The target is bacterial ribosome-binding factor A: MFNRSEKVAEAIHELVSGLIVKGMKDPRIGFITITGVKVTDDIRQATIYYTVMGDDEARVSTARGLASATGFLRREIGKQLRLKFAPELHFKYDQSIEYGNRIDQLLKEIETEKGSDD

The starting binder is a nanobody, numbered sequentially along its chain: EVQLVESGGGLVQPGGSLTLSCAASGFTVSSYPMAWYRQAPGKKRELVAGIFSDGTTYYMDSVKGRFTISRDNAKNSVYLQMNSLRAEDTAVYYCATVLPTRPGGFPHDVFMLWGQGTLVTVSS

Modelled complex:
């Protein structure tokens, strides 16, 4: 049995993947893949894991594009999933791709700051 | 069980053309982003071109207008058509994708699948 937060995470994964590729035309966003989404039990926060194919410049540029897009993505998530409260979005780069090792927030913070609302 | 196999590399003169092929097995190419990378001697591996699952394409600036990525879902294959080749295009070319470690697996539990590479040499 899947709880509600897991179903919302799956829906966010599909929606964000489509929006980034088709709905957004931000040249800073490179060849991105959404690798996973985790949603808190109260559906107030969503962590969206991603990787970027390319080099470090593509990674940094993509992080900046995602930071600028966070408000738009949050609004679309709330609207299309019919949520009373759209979850706060946190994009986390998934470094496990590059080294075949797991990447998470416990090992070391990513040097480039992920965008926060401005 | 999952595999990418590149072919089509070789020696070509400047201004020439080559078509690289990437045959996939163990997964459906239309369900995942597919990419071509290259690595020249003494340089870092770099993304050349990509195709999203919905068919949208991506190219590095130096190959735009010369290279074309395409996909044949019936043959479960991805291609890179390379025209107007230059000496700077000399490299080993790799096909790559990002796959989940297991179907329906945990968030951020993915790995990058690489082919063995095919050598392209552009030389007079």
């Amino acid at each position: 049995m899947f709880n509600r937060s897991e179903k919302v995470a799956e829906a966010i994964h599909e929606l964000v993947s489509g929006l980034i590729v088709k709905g957004m035309k931000d040249p800073r966003i490179g060849f991105i893949t959404i690798t996973g989404v985790k949603v808190t039990d109260d559906i107030r926060q969503a962590t969206i894991y991603y990787t970027v194919m390319g080099d470090d410049e593509a990674r940094v540029s993509t992080a900046r594009g995602l930071a600028s897009a966070t408000g738009f993505l949050r609004r679309e998530i709330g609207k299309q999933l019919r949520l009373k409260f759209a979850p706060e979005l946190h994009f986390k780069y998934d470094q496990s791709i590059e080294y075949g090792n797991r990447i998470d927030q416990l090992l070391k913070e990513i040097e480039t700051e992920k965008g926060s609302d401005d | 069980e999952v595999q990418l196999v590149e072919s089509g590399g070789g020696l070509v003169q400047p201004g020439g053309s080559l078509t690289l092929s990437c045959a996939a097995s163990g997964f459906t190419v239309s369900s995942y982003p597919m990419a071509w990378y290259r690595q020249a001697p003494g340089k870092k591996r770099e993304l050349v071109a990509g195709i999203f699952s919905d068919g949208t394409t991506y190219y590095m600036d130096s190959v735009k207008g010369r290279f074309t990525i395409s996909r044949d879902n019936a043959k479960n294959s991805v291609y890179l058509q390379m025209n107007s080749l230059r000496a700077e295009d000399t490299a080993v070319y790799y096909c790559a994708t990002v796959l989940p470690t297991r179907p329906g697996g945990f968030p951020h539990d993915v790995f990058m699948l690489w082919g063995q590479g095919t050598l392209v040499t552009v030389s007079s």

All structures and outcomes here are computed, and none has been measured.

Q: Would mutating the binder from T to L at position 97 and from V to H at position 110 tighten or loosen its predicted grip?

A: Loosen it, greatly. Both positions are in CDR3, where V110 rests against the target's T35 and I97, and T97 only grazes the target's M53. The variant cannot be placed reliably on the target, so its contacts are unknown. A larger, polar histidine may fit poorly in valine's place, but either mutation could be responsible.

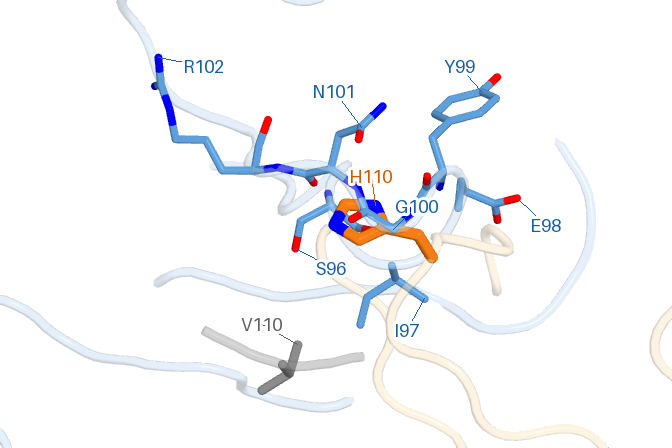
V to H at position 110, laid onto the earlier pose, with the old side chain gray, the new one orange and target residues, including S96, I97 and N101, blue. Throughout, dashed lines are the polar contacts of just the one model drawn; the text follows the consensus of the predictions, so the two can differ.

Q: Could you tell me whether P to S at position 33, with M to Q at position 112, improves predicted affinity?

A: No, it drops sharply. P33 in CDR1 touches the target's F31, and M112 in CDR3 lies against the target's M53 and I97. No dependable pose emerges, though putting polar groups at two hydrophobic contacts is a plausible cause.

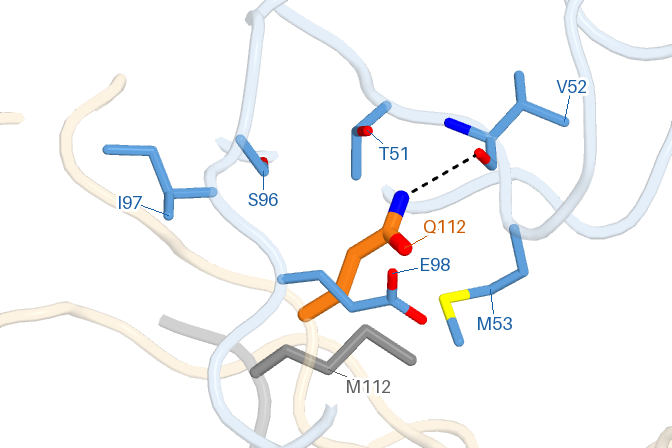
M to Q at position 112, with target residues including M53 and I97.

Q: How does V to Y at position 98 rate for predicted binding: helps, hurts, or neutral?

A: It hurts, so the starting design stays. V98 in CDR3 also meets the target's M53 and I97. Tyrosine may be too bulky here, although the variant's placement is too uncertain to show it.

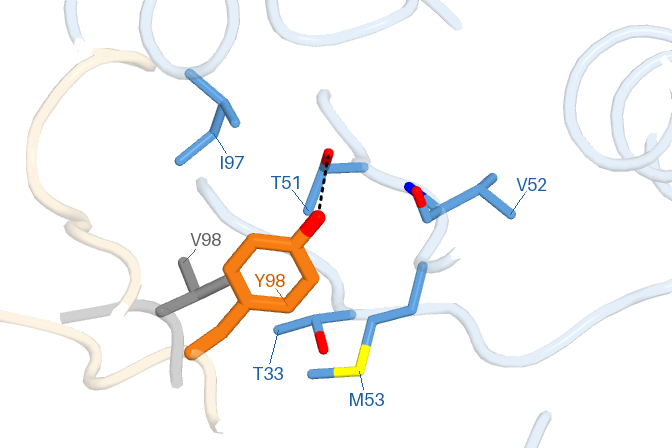
V to Y at position 98, with target residues including T51, M53 and I97.

Q: How does predicted affinity change with P to I at position 100?

A: It rises, making this the best design so far. Proline at this CDR3 position has no lasting contact, whereas isoleucine reaches T35 on a target strand. The binder's F106 gains the target's V37 and Y49, while its H108 loses contacts, including a backbone hydrogen bond to T35. The benefit could come from the new side chain or from freeing the loop of proline's constraint.

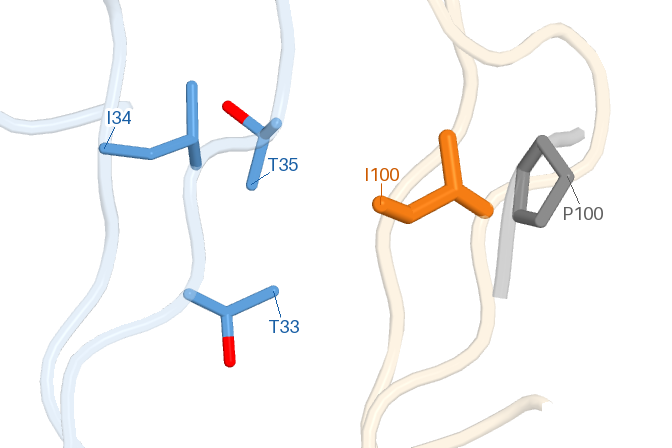
P to I at position 100, with the target's T33, I34 and T35.

Q: With I100 carried forward, would T to I at position 97 and V to L at position 110 tighten or loosen the modelled grip?

A: Loosen it severely, leaving no trustworthy pose. Leucine keeps the hydrophobic character that V110 presents to the target's T35 and I97, so shape may matter there. However, both variants at this pair of positions also remove the binder's T97, which could matter despite its slight contact.

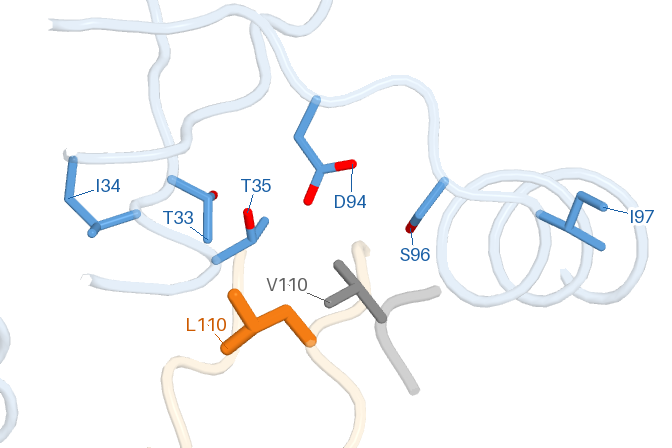
V to L at position 110, with target residues including T35, S96 and I97.

Q: Does expected affinity improve with I to S at position 100 and M to Q at position 112?

A: No, it falls a long way. I100 touches the target's T35, while M112 meets the target's M53, I97 and N101, with a backbone hydrogen bond to the last. The new contacts cannot be established. Glutamine at 112 recurs in a large loss, which casts suspicion on it without isolating it.

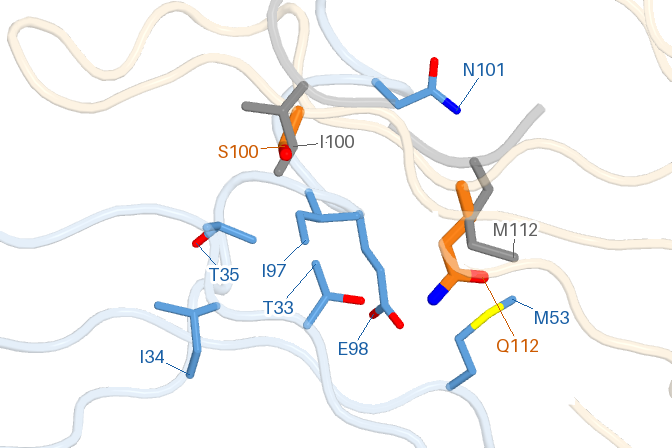
M to Q at position 112 and I to S at position 100, with target residues including T35, M53, I97 and N101.

Q: Rate F to Y at position 52 together with V to L at position 98: helpful, harmful, or neutral for predicted binding?

A: Helpful, and both join the best design so far. In CDR2, Y52 keeps the ring's contacts with the target's V21 and F31 and adds a hydrogen bond to the backbone of I32, as its hydroxyl allows. L98 stays on the target's M53 and trades I97 for the strand residues T33 and T51. The added bond, leucine's longer reach, or both may explain the gain.

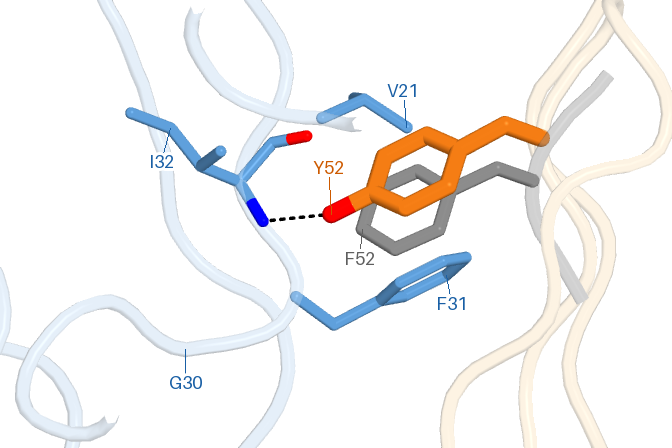
F to Y at position 52, with the target's V21, G30, F31 and I32.

Q: What happens to predicted affinity with Y to V at position 52 and V to Y at position 110?

A: It falls steeply. V52 still touches the target's V21 and F31, but the bond to I32 is gone. Y110 keeps the target's T35 while losing I97 and a backbone hydrogen bond to S96. One side chain is probably too small and the other too large.

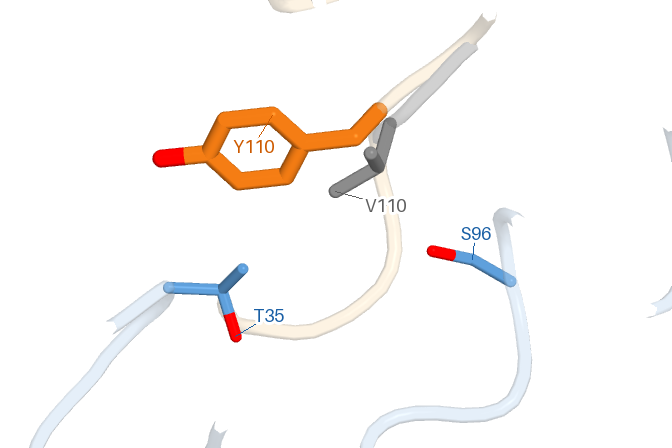
V to Y at position 110, with the old binder laid onto the new pose beside the target's T35 and S96.

Q: Would Y to L at position 52 and F to M at position 106 tighten or loosen the predicted grip?

A: Loosen it considerably. Like valine, L52 retains the target's V21 and F31 without bonding to I32. In CDR3, F106 spreads over the target's G36, V37, K38 and Y49, whereas methionine only brushes G36 and V37. Hydrophobicity alone seems insufficient at one or both positions.

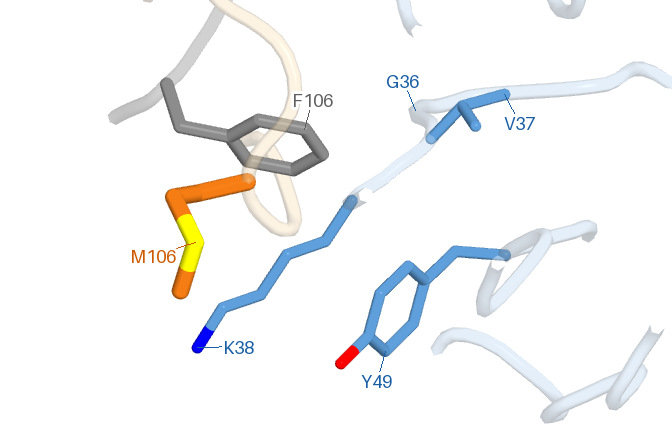
F to M at position 106, with the target's G36, V37, K38 and Y49.

Q: Can you say whether F to Y at position 111 improves computed affinity?

A: No, it stays about the same, and F111 is kept. Either ring at this CDR3 position lies against the target's G100, and the added hydroxyl appears to find no partner.

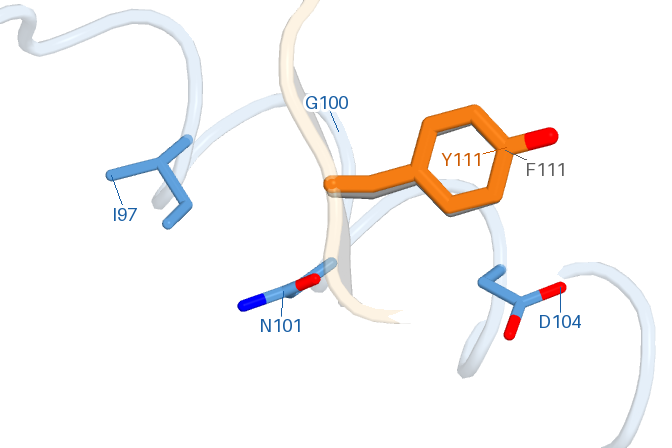
F to Y at position 111, with target residues including G100 and N101.

Q: Is L to Y at position 98, with F to M at position 111, predicted to help binding, hurt it, or do neither?

A: Hurt it badly. Y98 hydrogen-bonds to the target's T51 and the backbone of V52, but leaves T33, and M111 loses the target's G100. Since tyrosine at 98 also hurts on its own, its new bonds may not repay the cost of accommodating the ring.

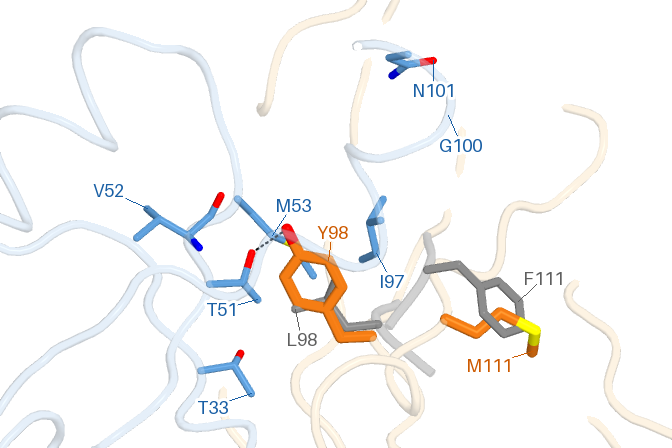
L to Y at position 98 and F to M at position 111, with target residues including T51, V52 and G100.

Q: Describe the change in predicted affinity from Y to I at position 58 and I to P at position 100.

A: It falls heavily. Y58 in CDR2 covers the target's G30 and F31, while isoleucine reaches only F31. Proline gives up the target's T35, and the binder's F106 loses the target's Y49. Undoing the earlier gain at 100 probably explains part of the drop.

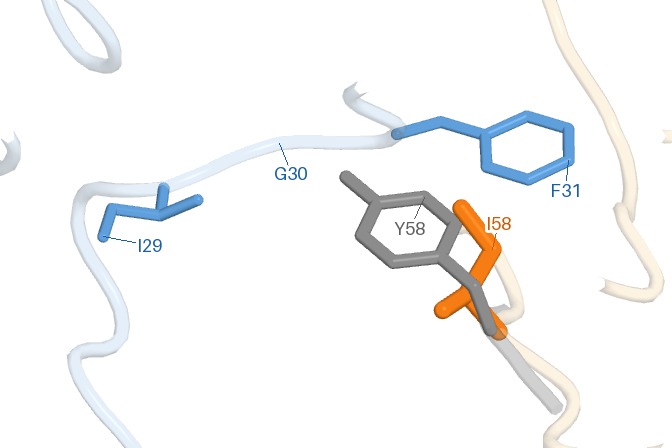
Y to I at position 58, with the target's I29, G30 and F31.

Q: Would L to V at position 98 and F to G at position 106 tighten or loosen the computed grip?

A: Loosen it. V98 withdraws from the target's T33 and T51 to its former contacts, M53 and I97. Glycine has no side chain to cover the target's G36 to K38 and Y49, and merely skims S96. Lost packing at either site could account for the decline.

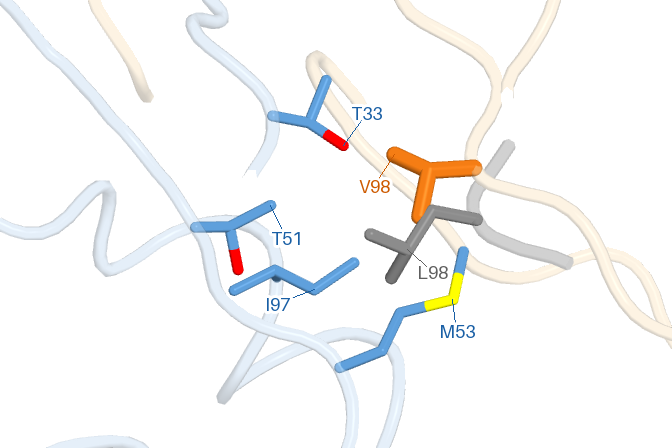
L to V at position 98, with the target's T33, T51, M53 and I97.

Q: Would you tell me whether D to G at position 54 and F to K at position 111 improve predicted affinity?

A: No, it drops. D54 in CDR2 forms a salt bridge with K22 on a target helix, which glycine cannot replace. K111 leaves the target's G100 and scarcely reaches I97. The cost may lie in the charge pair, the ring, or both.

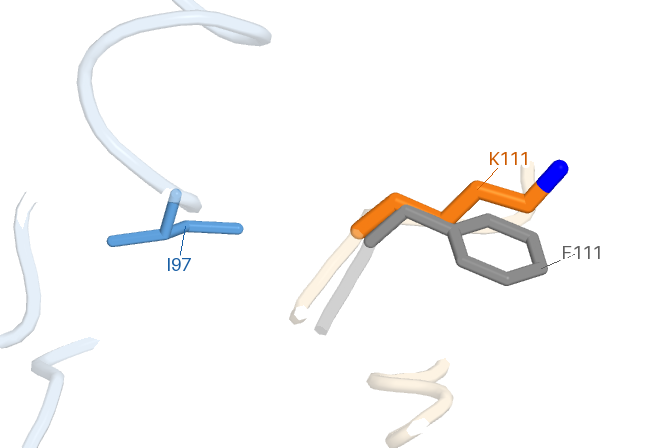
F to K at position 111, with the old binder laid onto the new pose beside the target's I97.

Q: Rate P to E at position 33 with V to Q at position 110 for modelled binding: helps, hurts, or neutral?

A: Hurts, by a wide margin. E33 still meets the target's F31, and Q110 the target's T35 and I97, though its backbone bond to S96 disappears. The binder's L98 also slips off the target's T51 and M53, suggesting that these longer polar side chains disturb nearby packing.

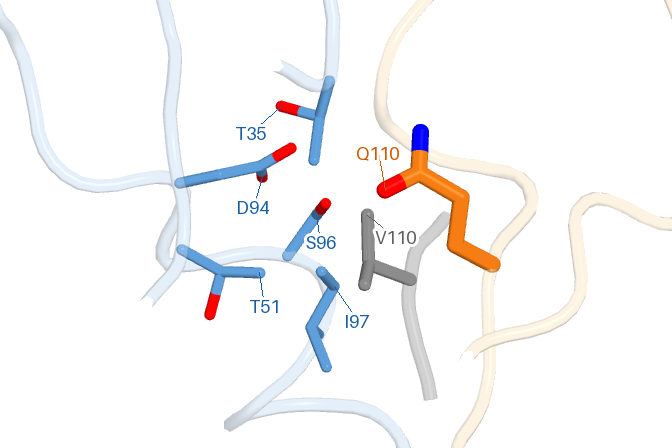
V to Q at position 110, with target residues including T35, S96 and I97.

Q: How does expected affinity respond to F to D at position 106 and F to N at position 111?

A: It falls sharply. The rings cover the target's G36 to K38, Y49 and G100, and neither replacement holds a stable contact. The binder's H108 also loses the target's T35 and D94. Short polar groups seem poor substitutes for these broad nonpolar faces.

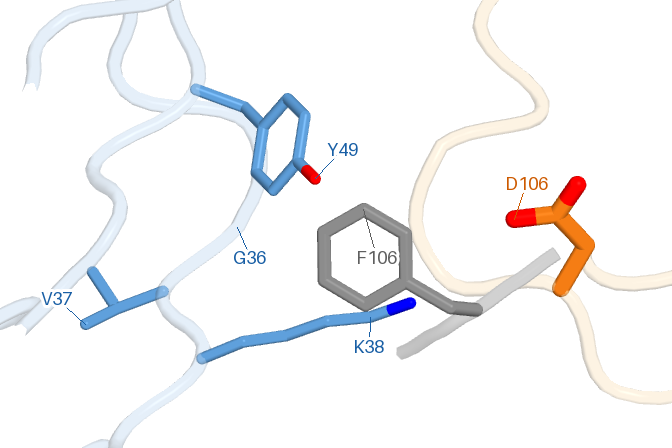
F to D at position 106, with the target's G36, V37, K38 and Y49.

Q: Would P to N at position 33 and G to H at position 104 tighten or loosen the predicted grip?

A: Tighten it, and both enter the best design so far. N33 keeps proline's contact with the target's F31 and adds hydrogen bonds to the target's T33 and I32 backbone. An amide, able to donate and accept, suits such a strand. In CDR3, G104 lightly touches the target's H13, T35 and G36, while histidine makes no persistent contact. The contacts point toward N33, although no variant isolates it.

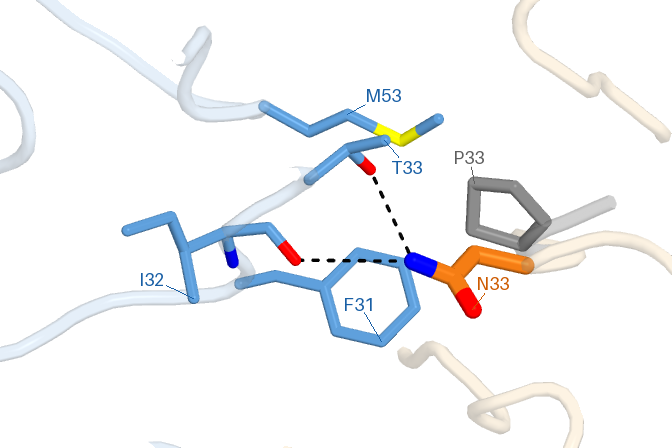
P to N at position 33, with the target's F31, I32, T33 and M53.

Q: Does predicted affinity improve with M to V at position 34 and I to S at position 100?

A: No, it holds about steady, and neither mutation is kept. Position 34 in CDR1 only grazes the target's F31 either way. S100 loses the target's T35 and the pose shifts. That contact therefore looks dispensable here, and the earlier gain at 100 may owe more to removing proline.

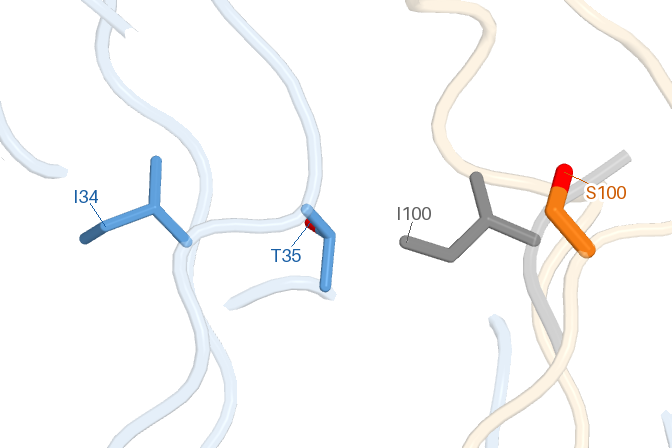
I to S at position 100, with the target's I34 and T35.

The best design overall carries N33, Y52, L98, I100 and H104. It is predicted to bind far better than the start, with a confidently modelled interface.

Its sequence is: EVQLVESGGGLVQPGGSLTLSCAASGFTVSSYNMAWYRQAPGKKRELVAGIYSDGTTYYMDSVKGRFTISRDNAKNSVYLQMNSLRAEDTAVYYCATLLITRPHGFPHDVFMLWGQGTLVTVSS

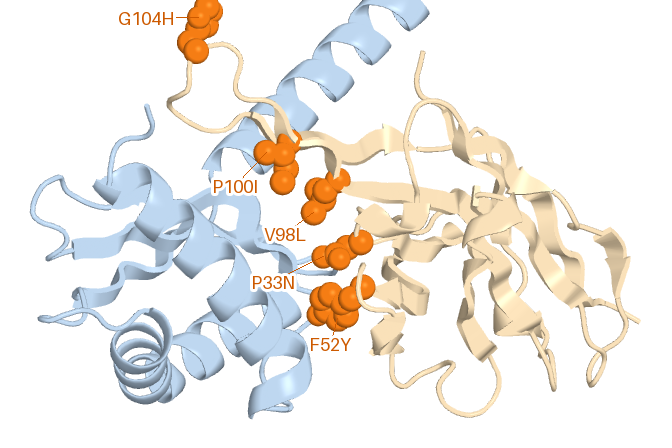
The whole final complex, with the target pale blue, the binder pale orange and side chains that differ from the start as orange spheres.

What, then, does this target want from a binder? The predictions favor nonpolar cover for its F31, M53 and I97, bordered by hydrogen bonds to its backbone. Around the target's F31 and I32, that means the binder's N33, Y52 and Y58, with the acidic D54 facing the target's K22. The binder's framework residues Y37 and L47 also meet the target's M53, though no variant tests them.

In CDR3, the predictions favor aliphatic side chains of fitting size: leucine at 98, valine at 110 and methionine at 112. They also favor rings at 106 and 111, where the latter can be F or Y, and isoleucine over proline at 100, with serine apparently tolerated.

They disfavor tyrosine at 98 even when it adds hydrogen bonds. Variants also fare worse with larger residues at 110, glutamine at 112, aliphatic residues at 52, serine or glutamate at 33, or replacements for the binder's T97. Those lessons come from paired mutations, so they are less certain for any single position.